Side-chain changes in an antibody Fv against a Phenylobacterium thermonuclease family protein

The target is a thermonuclease family protein from Phenylobacterium sp., possibly a single domain of it.

Target sequence: MPSYLGKGKTFSGPVTYVGDADSLCVAVGGRAPENLVEVRVADFYGPEINAPGGRDGKATLERIVKDRHVVCTAGRRSYDRVVATCRLGGVTIGDLMRGAGVEEGGNGR

Starting Fv, with VH and VL each numbered sequentially: VH: QVQLQESGPGLVKPSETLSLTCAVSGYSNISEYNLGWIRQPPGKGLEWIGSILLSEFKSYNPSLKSRVTISVDTSKNQFSLKLSSVTAADTAVYYCAGGEIGFSGFGNWGQGTLVTVSS VL: QSVLTQPPSVSAAPGQKVTISCSGSSSNFGTQLISWYQQLPGTAPKLLIYDNNQRPSGIPDRFSGSKSGTSATLGITGLQTGDEADYYCGTPGRGASWVFGGGTKLEIK

Predicted structure:
């Protein structure tokens, strides 16, 4: 993860991996694996992968963002992840997931 | 190399429906494109009408929402606008515009077409 | 319904520099992605800047964008008479919505 990704910094690149309904990996400039940013999506609280709706949520996020370029604004860090607001075509991932009918899990609402 | 071209009647009578089509060429699948309609009344600024992302996620300007329909025909690579119950206030140059799916903003614009609402 | 506020006009002499401001609602300004458009008389708008500070291919580096605090700024250096135009900022709103600023007329005197 690049050290320059402090709160408020923007980063962008293709989504290379979707972990679950609110987790993904963005490849930024530079060389792998150091160019990989693990993201917790700030504006969507998806169901956990093994909970009801979790695999459908992951599949929906993959359909929308996998291999596509996103632009993210970094928030706080949490372990090896950054909590970020990410946008595809200017639309936040949270709005895309809600627009696709994915229900949010507990902690987000 | 993506090109956008508006077409439709340049004159529409009050109370009727304004109908425009945007032909998108140089792109094999318009679901890879963010598409929008923007208008500009003579001598005035740009007003966003509505957009569609991934041929799925639609949004409309709240001031126009009750009168606007945007649609996509992916088999023809066409993007359409219908605006019902027009008045003279709807006289404007109408643009279709688009951008690459991953970036915000409208990188490609049609040349625009003037639509006049007059009896 | 976000509002983007721009000054109605700015002016400068050839060869000088100018900035054009764009102020938005403060509640989500930190994650907004601002784009700038040039509209020469009688023509369609043209994208100058996207994602706050990125130039599309073909836009000279005398056009620059920045965003900080409560505003975004378009900078134009080495002003030429051909830069006389209307300039608009734009940003995505909630969902797939969009808003443009009111426009700024640049006069070259």

All structures and binding outcomes described here are computed predictions, not measurements.

The VH G99L change decreases the predicted affinity of the starting design for the target. VH G99, in CDR-H3, has no steady contact with the target, and the leucine only grazes the target's loop residue G89. VH L54 comes to rest against target R68, but VH I101 leaves target L88 and VL T31 loses its backbone hydrogen bond to target R87. The added bulk may disturb CDR-H3 while offering little in return. The starting design remains the template, the best design so far, on which the next change is made.

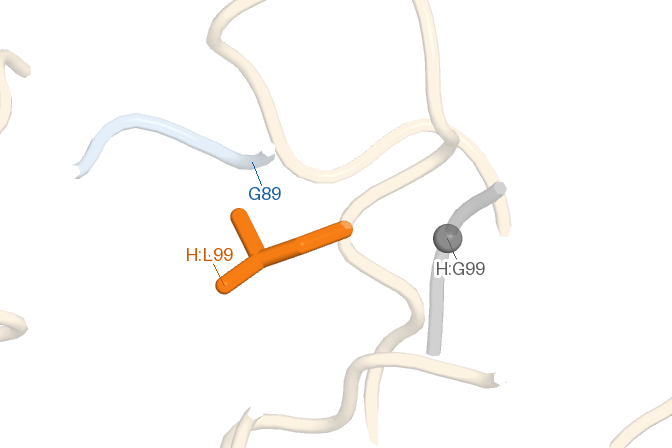
VH G99L beside target G89, with the old side chain in gray, the new one in orange and target residues in blue. Only one of the repeated predictions is pictured each time, with dashes for its possible hydrogen bonds; the text goes by what most predictions agree on, which may be fewer bonds.

The variant carrying VL D51Y is predicted to underperform the template in binding the target. The aspartate, in CDR-L2, only brushes V71 on a target strand, whereas the tyrosine lies against it. An aromatic ring on a valine looks like a reasonable pairing, and the contacts do not explain the decline. VL D51 stays.

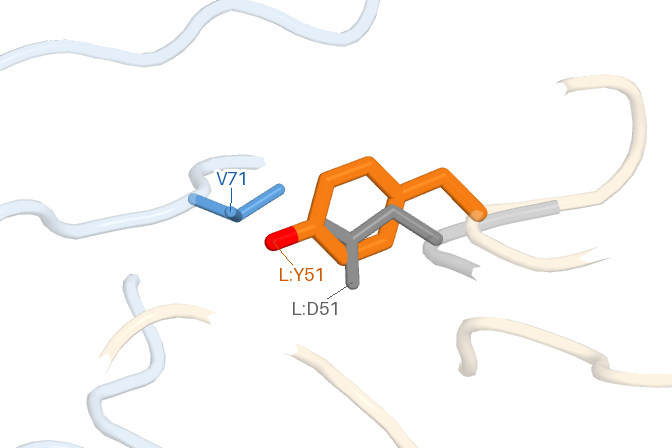
VL D51Y beside target V71.

The complex formed with VH E56D is predicted to be much looser than with the template. VH E56, in CDR-H2, forms a salt bridge with R63 on a target helix. With aspartate, the Fv cannot be placed on the target with any confidence, so there are no new contacts to compare. The charge is the same but the side chain is one methylene shorter, which suggests that the salt bridge depends on the reach of glutamate. The change is dropped.

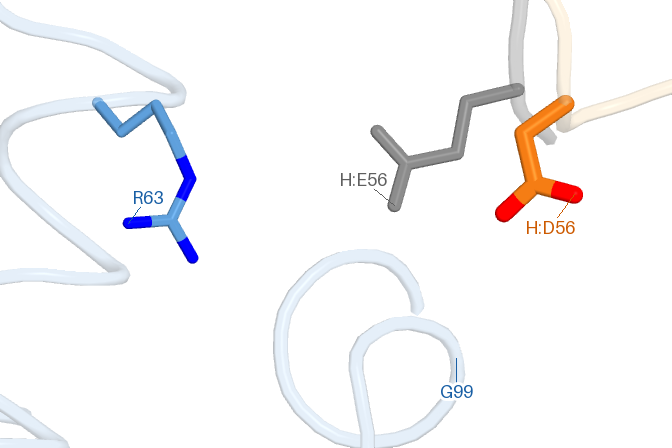
VH E56D with target R63 and G99.

Next door in CDR-H2, the VH F57L change sharply decreases predicted affinity. The phenylalanine sits in a patch formed by the target's helical residues I64, L96, G99 and A100, and the leucine variant has no reliable binding geometry. Glycine and alanine leave room on a helix surface for a broad, flat ring. Leucine is also hydrophobic, but it is smaller and branched and probably cannot cover the same area. VH F57 is retained.

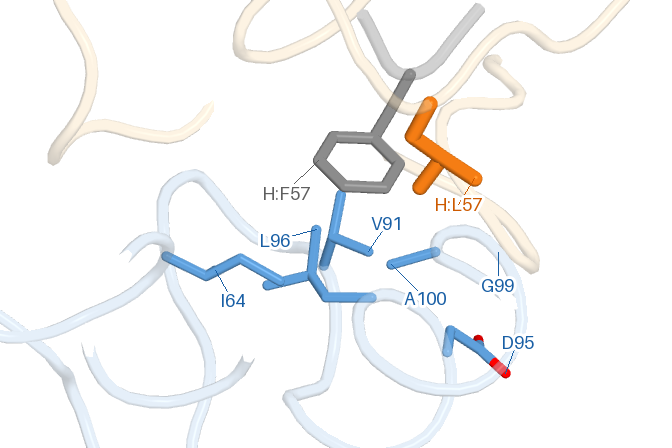
VH F57L with target I64, V91, D95, L96, G99 and A100.

The Fv carrying VH G102L roughly matches the template in predicted binding. The glycine, in CDR-H3, lies loosely near target H69, V70, V71 and the stretch from R87 to G89, while the leucine settles against H69. There is evidently room for a side chain here, but a purely hydrophobic contact with the histidine seems to add little. The template is unchanged.

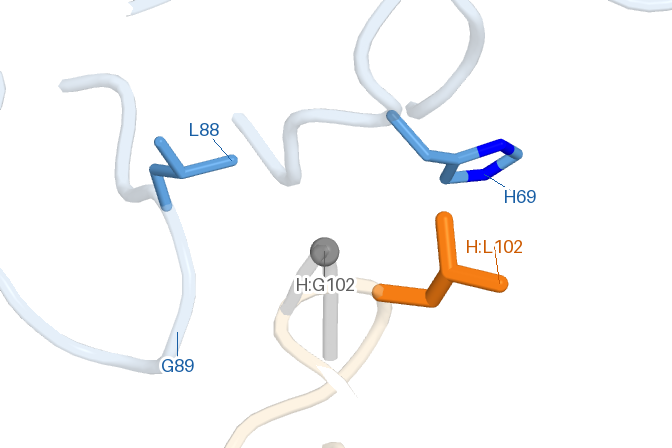
VH G102L with target H69, L88 and G89.

With VL G95R, the modelled complex is likely tighter than with the template. This CDR-L3 position hydrogen bonds through its backbone to the target's helical residue D95, both as glycine and as arginine. No salt bridge appears, so the contacts do not account for the gain. A positive charge near the aspartate may help at longer range, or replacing a flexible glycine may steady the loop. VL G95R is carried forward in the new template.

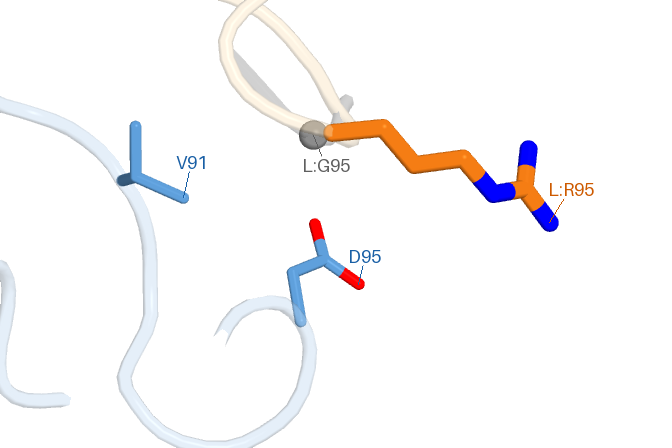
VL G95R with target V91 and D95.

In CDR-L1, the VL T31N change lowers predicted affinity. The threonine rests against T73 and T85 on the target's strands and hydrogen bonds to target R87 through both backbone and side chain. Asparagine keeps only a glancing contact with T73 and R87. VL L33 also comes away from R87, although VH L54 gains contact with target I64. Threonine offers a methyl group and a hydroxyl in one compact side chain, a combination that appears to suit this surface better than an amide. The threonine stays.

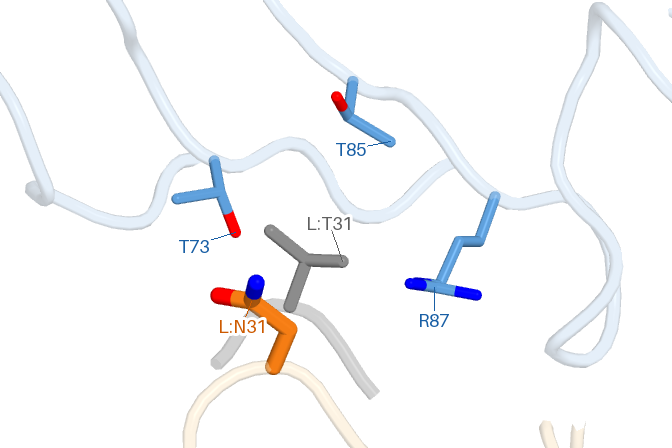
VL T31N with target T73, T85 and R87.

The variant with VL L33I is expected to bind less well than the template. Both isomers, at this CDR-L1 position, lie against target V71 and R87, so the differences show up elsewhere. VL D51 gains contact with V71, but VL T31 loses a hydrogen bond to R87 and VH F57 loses contact with target A100. Branching closer to the backbone may shift how the whole Fv sits. VL L33 is kept.

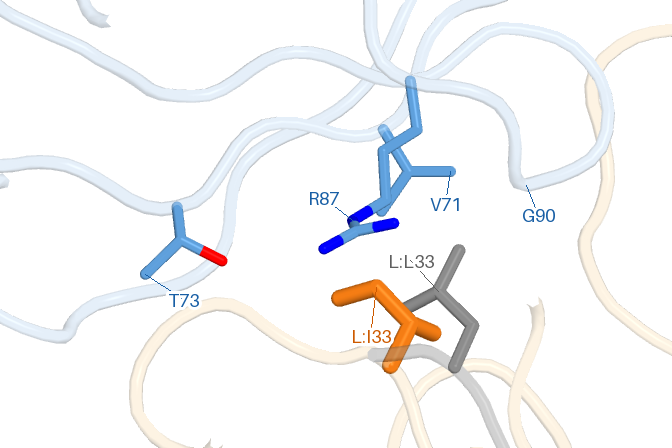
VL L33I with target V71, T73, R87 and G90.

The complex with VH L54V is predicted to be far looser than with the template. The leucine, in CDR-H2, only skims target I64, R68 and L88, and the valine makes firmer contact with R68. Across the interface, however, VL T31 separates from target T73 and T85, and VL R95 loses its backbone hydrogen bond to target D95. A plausible reading is that the local contact comes with a shift that pulls VL away. The change is not adopted.

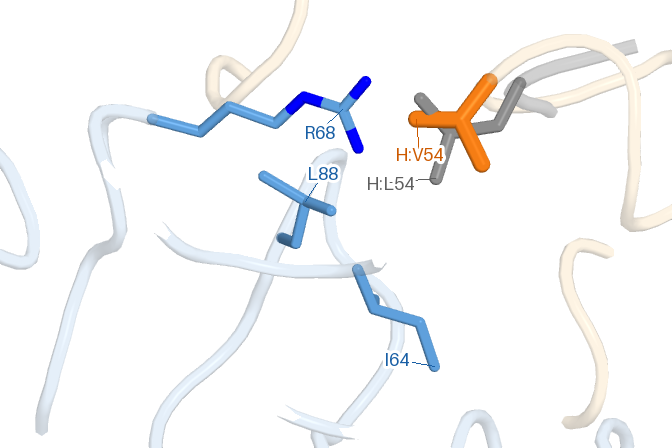
VH L54V with target I64, R68 and L88.

The VH E56G change greatly reduces predicted affinity. It removes the side chain that forms the salt bridge with target R63, and the prediction no longer settles on a dependable arrangement of the complex. Glycine may also loosen CDR-H2, but since aspartate fares badly too, the simplest inference is that this position needs both the charge and the length of glutamate. VH E56 stays.

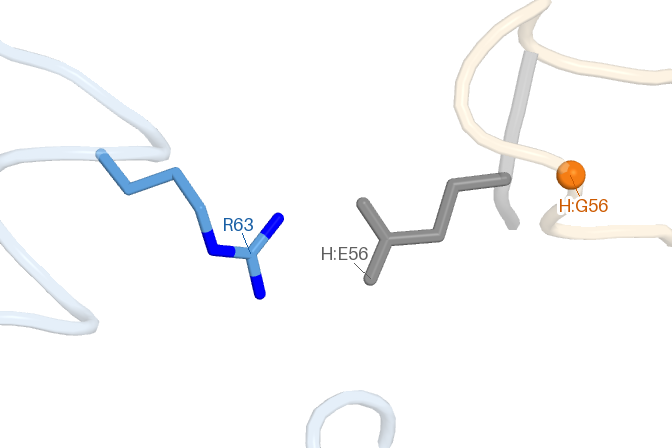
VH E56G with target R63, the variant laid onto the earlier design's pose.

The Fv carrying VH G102R outperforms the template in predicted binding. In place of the glycine's faint contacts with target H69, V71, L88 and G89, the arginine lies against H69 and hydrogen bonds to it. Around it, VH I101 makes a backbone-to-backbone hydrogen bond with target G89, VH L54 meets target R68, and VL A96 gains a backbone hydrogen bond to target D95. VH F103 gives up its contact with H69, and VL T31 loses a hydrogen bond to R87. Leucine also reaches H69 but brings no gain, so the polar end of arginine may be what matters, though leucine was tried on an earlier template. VH G102R joins VL G95R in the template.

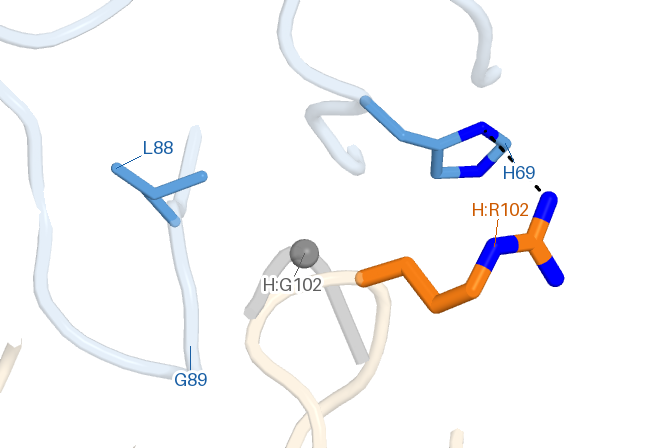
VH G102R with target H69, L88 and G89.

With VH L54Q, the modelled complex is likely much looser than with the template. The leucine now rests against target R68. Glutamine keeps that contact, adds one with L88, and forms hydrogen bonds involving the backbone with target R68 and H69. VH L53 also gains contact with L88, and VH E56 with R63 and R68. Meanwhile VH I101 loses R68 and L88, and VH R102 no longer lies against H69, so CDR-H2 seems to gain at the expense of CDR-H3. As with valine, a closer local fit accompanies losses elsewhere, and the leucine is kept.

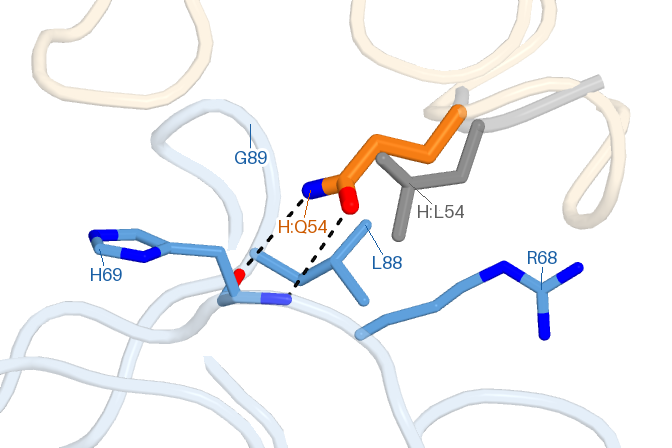
VH L54Q with target R68, H69, L88 and G89, the old binder laid onto the new pose.

The VH F103G change does not appreciably alter predicted affinity. With VH R102 occupying target H69, this CDR-H3 phenylalanine only brushes target G89 and G90. Glycine does the same, and VH I101 gains some contact with G89. The ring appears dispensable in this template, but removing it brings no clear benefit, so it stays.

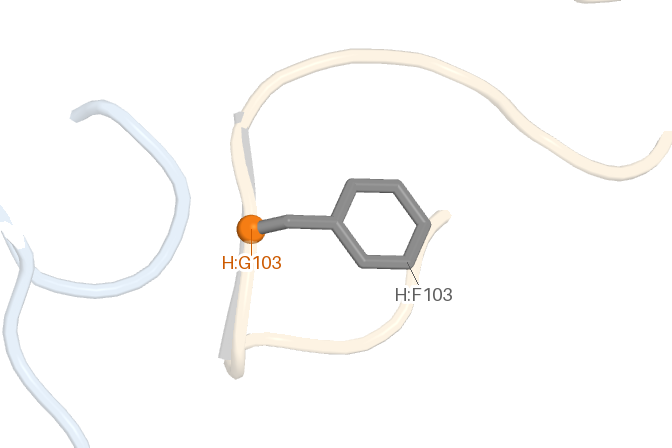
VH F103G, with no target residue close enough to be drawn.

The variant bearing VH N34D is predicted to fall far short of the template in binding. The asparagine, in CDR-H1, has only a slight contact with target G89, yet the aspartate variant yields no trustworthy placement on the target. That contact alone does not explain so large an effect. Aspartate has nearly the same shape but is charged and lacks the amide's hydrogen bond donor, which could be costly near the target's loop backbone or within the Fv itself. VH N34 is retained.

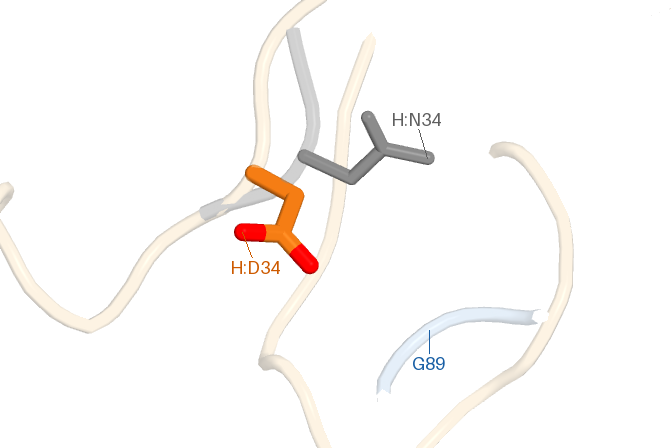
VH N34D beside target G89.

When VL D51Y is tried on the template with both arginines, the predicted complex is much looser than without it. Tyrosine again turns a faint contact with target V71 into a firm one. VL T31 regains its hydrogen bond to target R87, but VL A96 loses its backbone hydrogen bond to target D95. That loss may contribute, although it cannot explain the decline on the starting design, which lacks this bond. The aspartate stays.

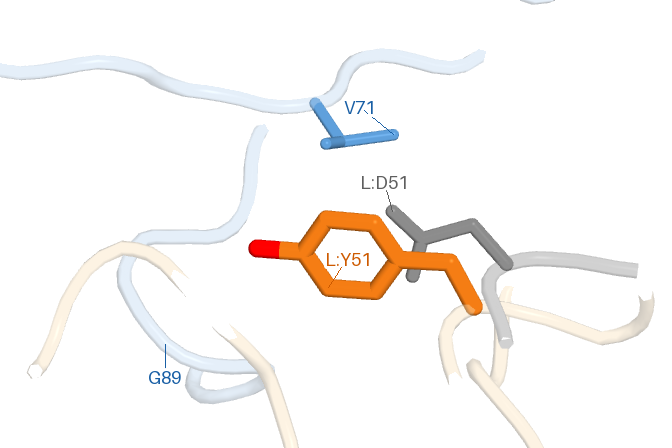
VL D51Y with target V71 and G89.

The best design overall is the starting Fv with VL G95R and VH G102R. It is predicted to bind far better than the start, and its interface is modelled with confidence.

Final sequence: VH: QVQLQESGPGLVKPSETLSLTCAVSGYSNISEYNLGWIRQPPGKGLEWIGSILLSEFKSYNPSLKSRVTISVDTSKNQFSLKLSSVTAADTAVYYCAGGEIRFSGFGNWGQGTLVTVSS VL: QSVLTQPPSVSAAPGQKVTISCSGSSSNFGTQLISWYQQLPGTAPKLLIYDNNQRPSGIPDRFSGSKSGTSATLGITGLQTGDEADYYCGTPGRRASWVFGGGTKLEIK

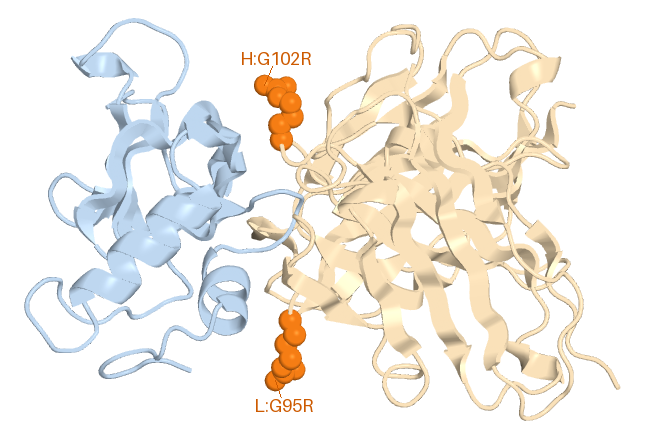
The whole final complex, with the target in pale blue, the binder in pale orange and the side chains that differ from the start as orange spheres.

Against the target's helices, the predictions favor a full-length glutamate at VH 56 for R63 and an aromatic ring at VH 57 for the patch of I64, L96, G99 and A100. At target D95 they favor backbone hydrogen bonds from VL 95 and 96, with arginine over glycine at VL 95. Along the strands they favor leucine at VH 54 beside R68, a long hydrogen-bonding side chain such as arginine at VH 102 for H69, threonine at VL 31 for T73, T85 and R87, and leucine at VL 33 for V71 and R87. The target loop from L88 to V91 is held by VH I101, VH L53, VL P92 and VL A96, none of which was varied, while VH 103 can do without its ring.

The predictions argue against shortening VH E56 or VH F57, placing aspartate at VH 34, and adding bulk at VH 99 or VL 51. They also argue against judging a change by its own contacts, since tyrosine at VL 51 and valine or glutamine at VH 54 all touch the target more closely and still lower predicted affinity.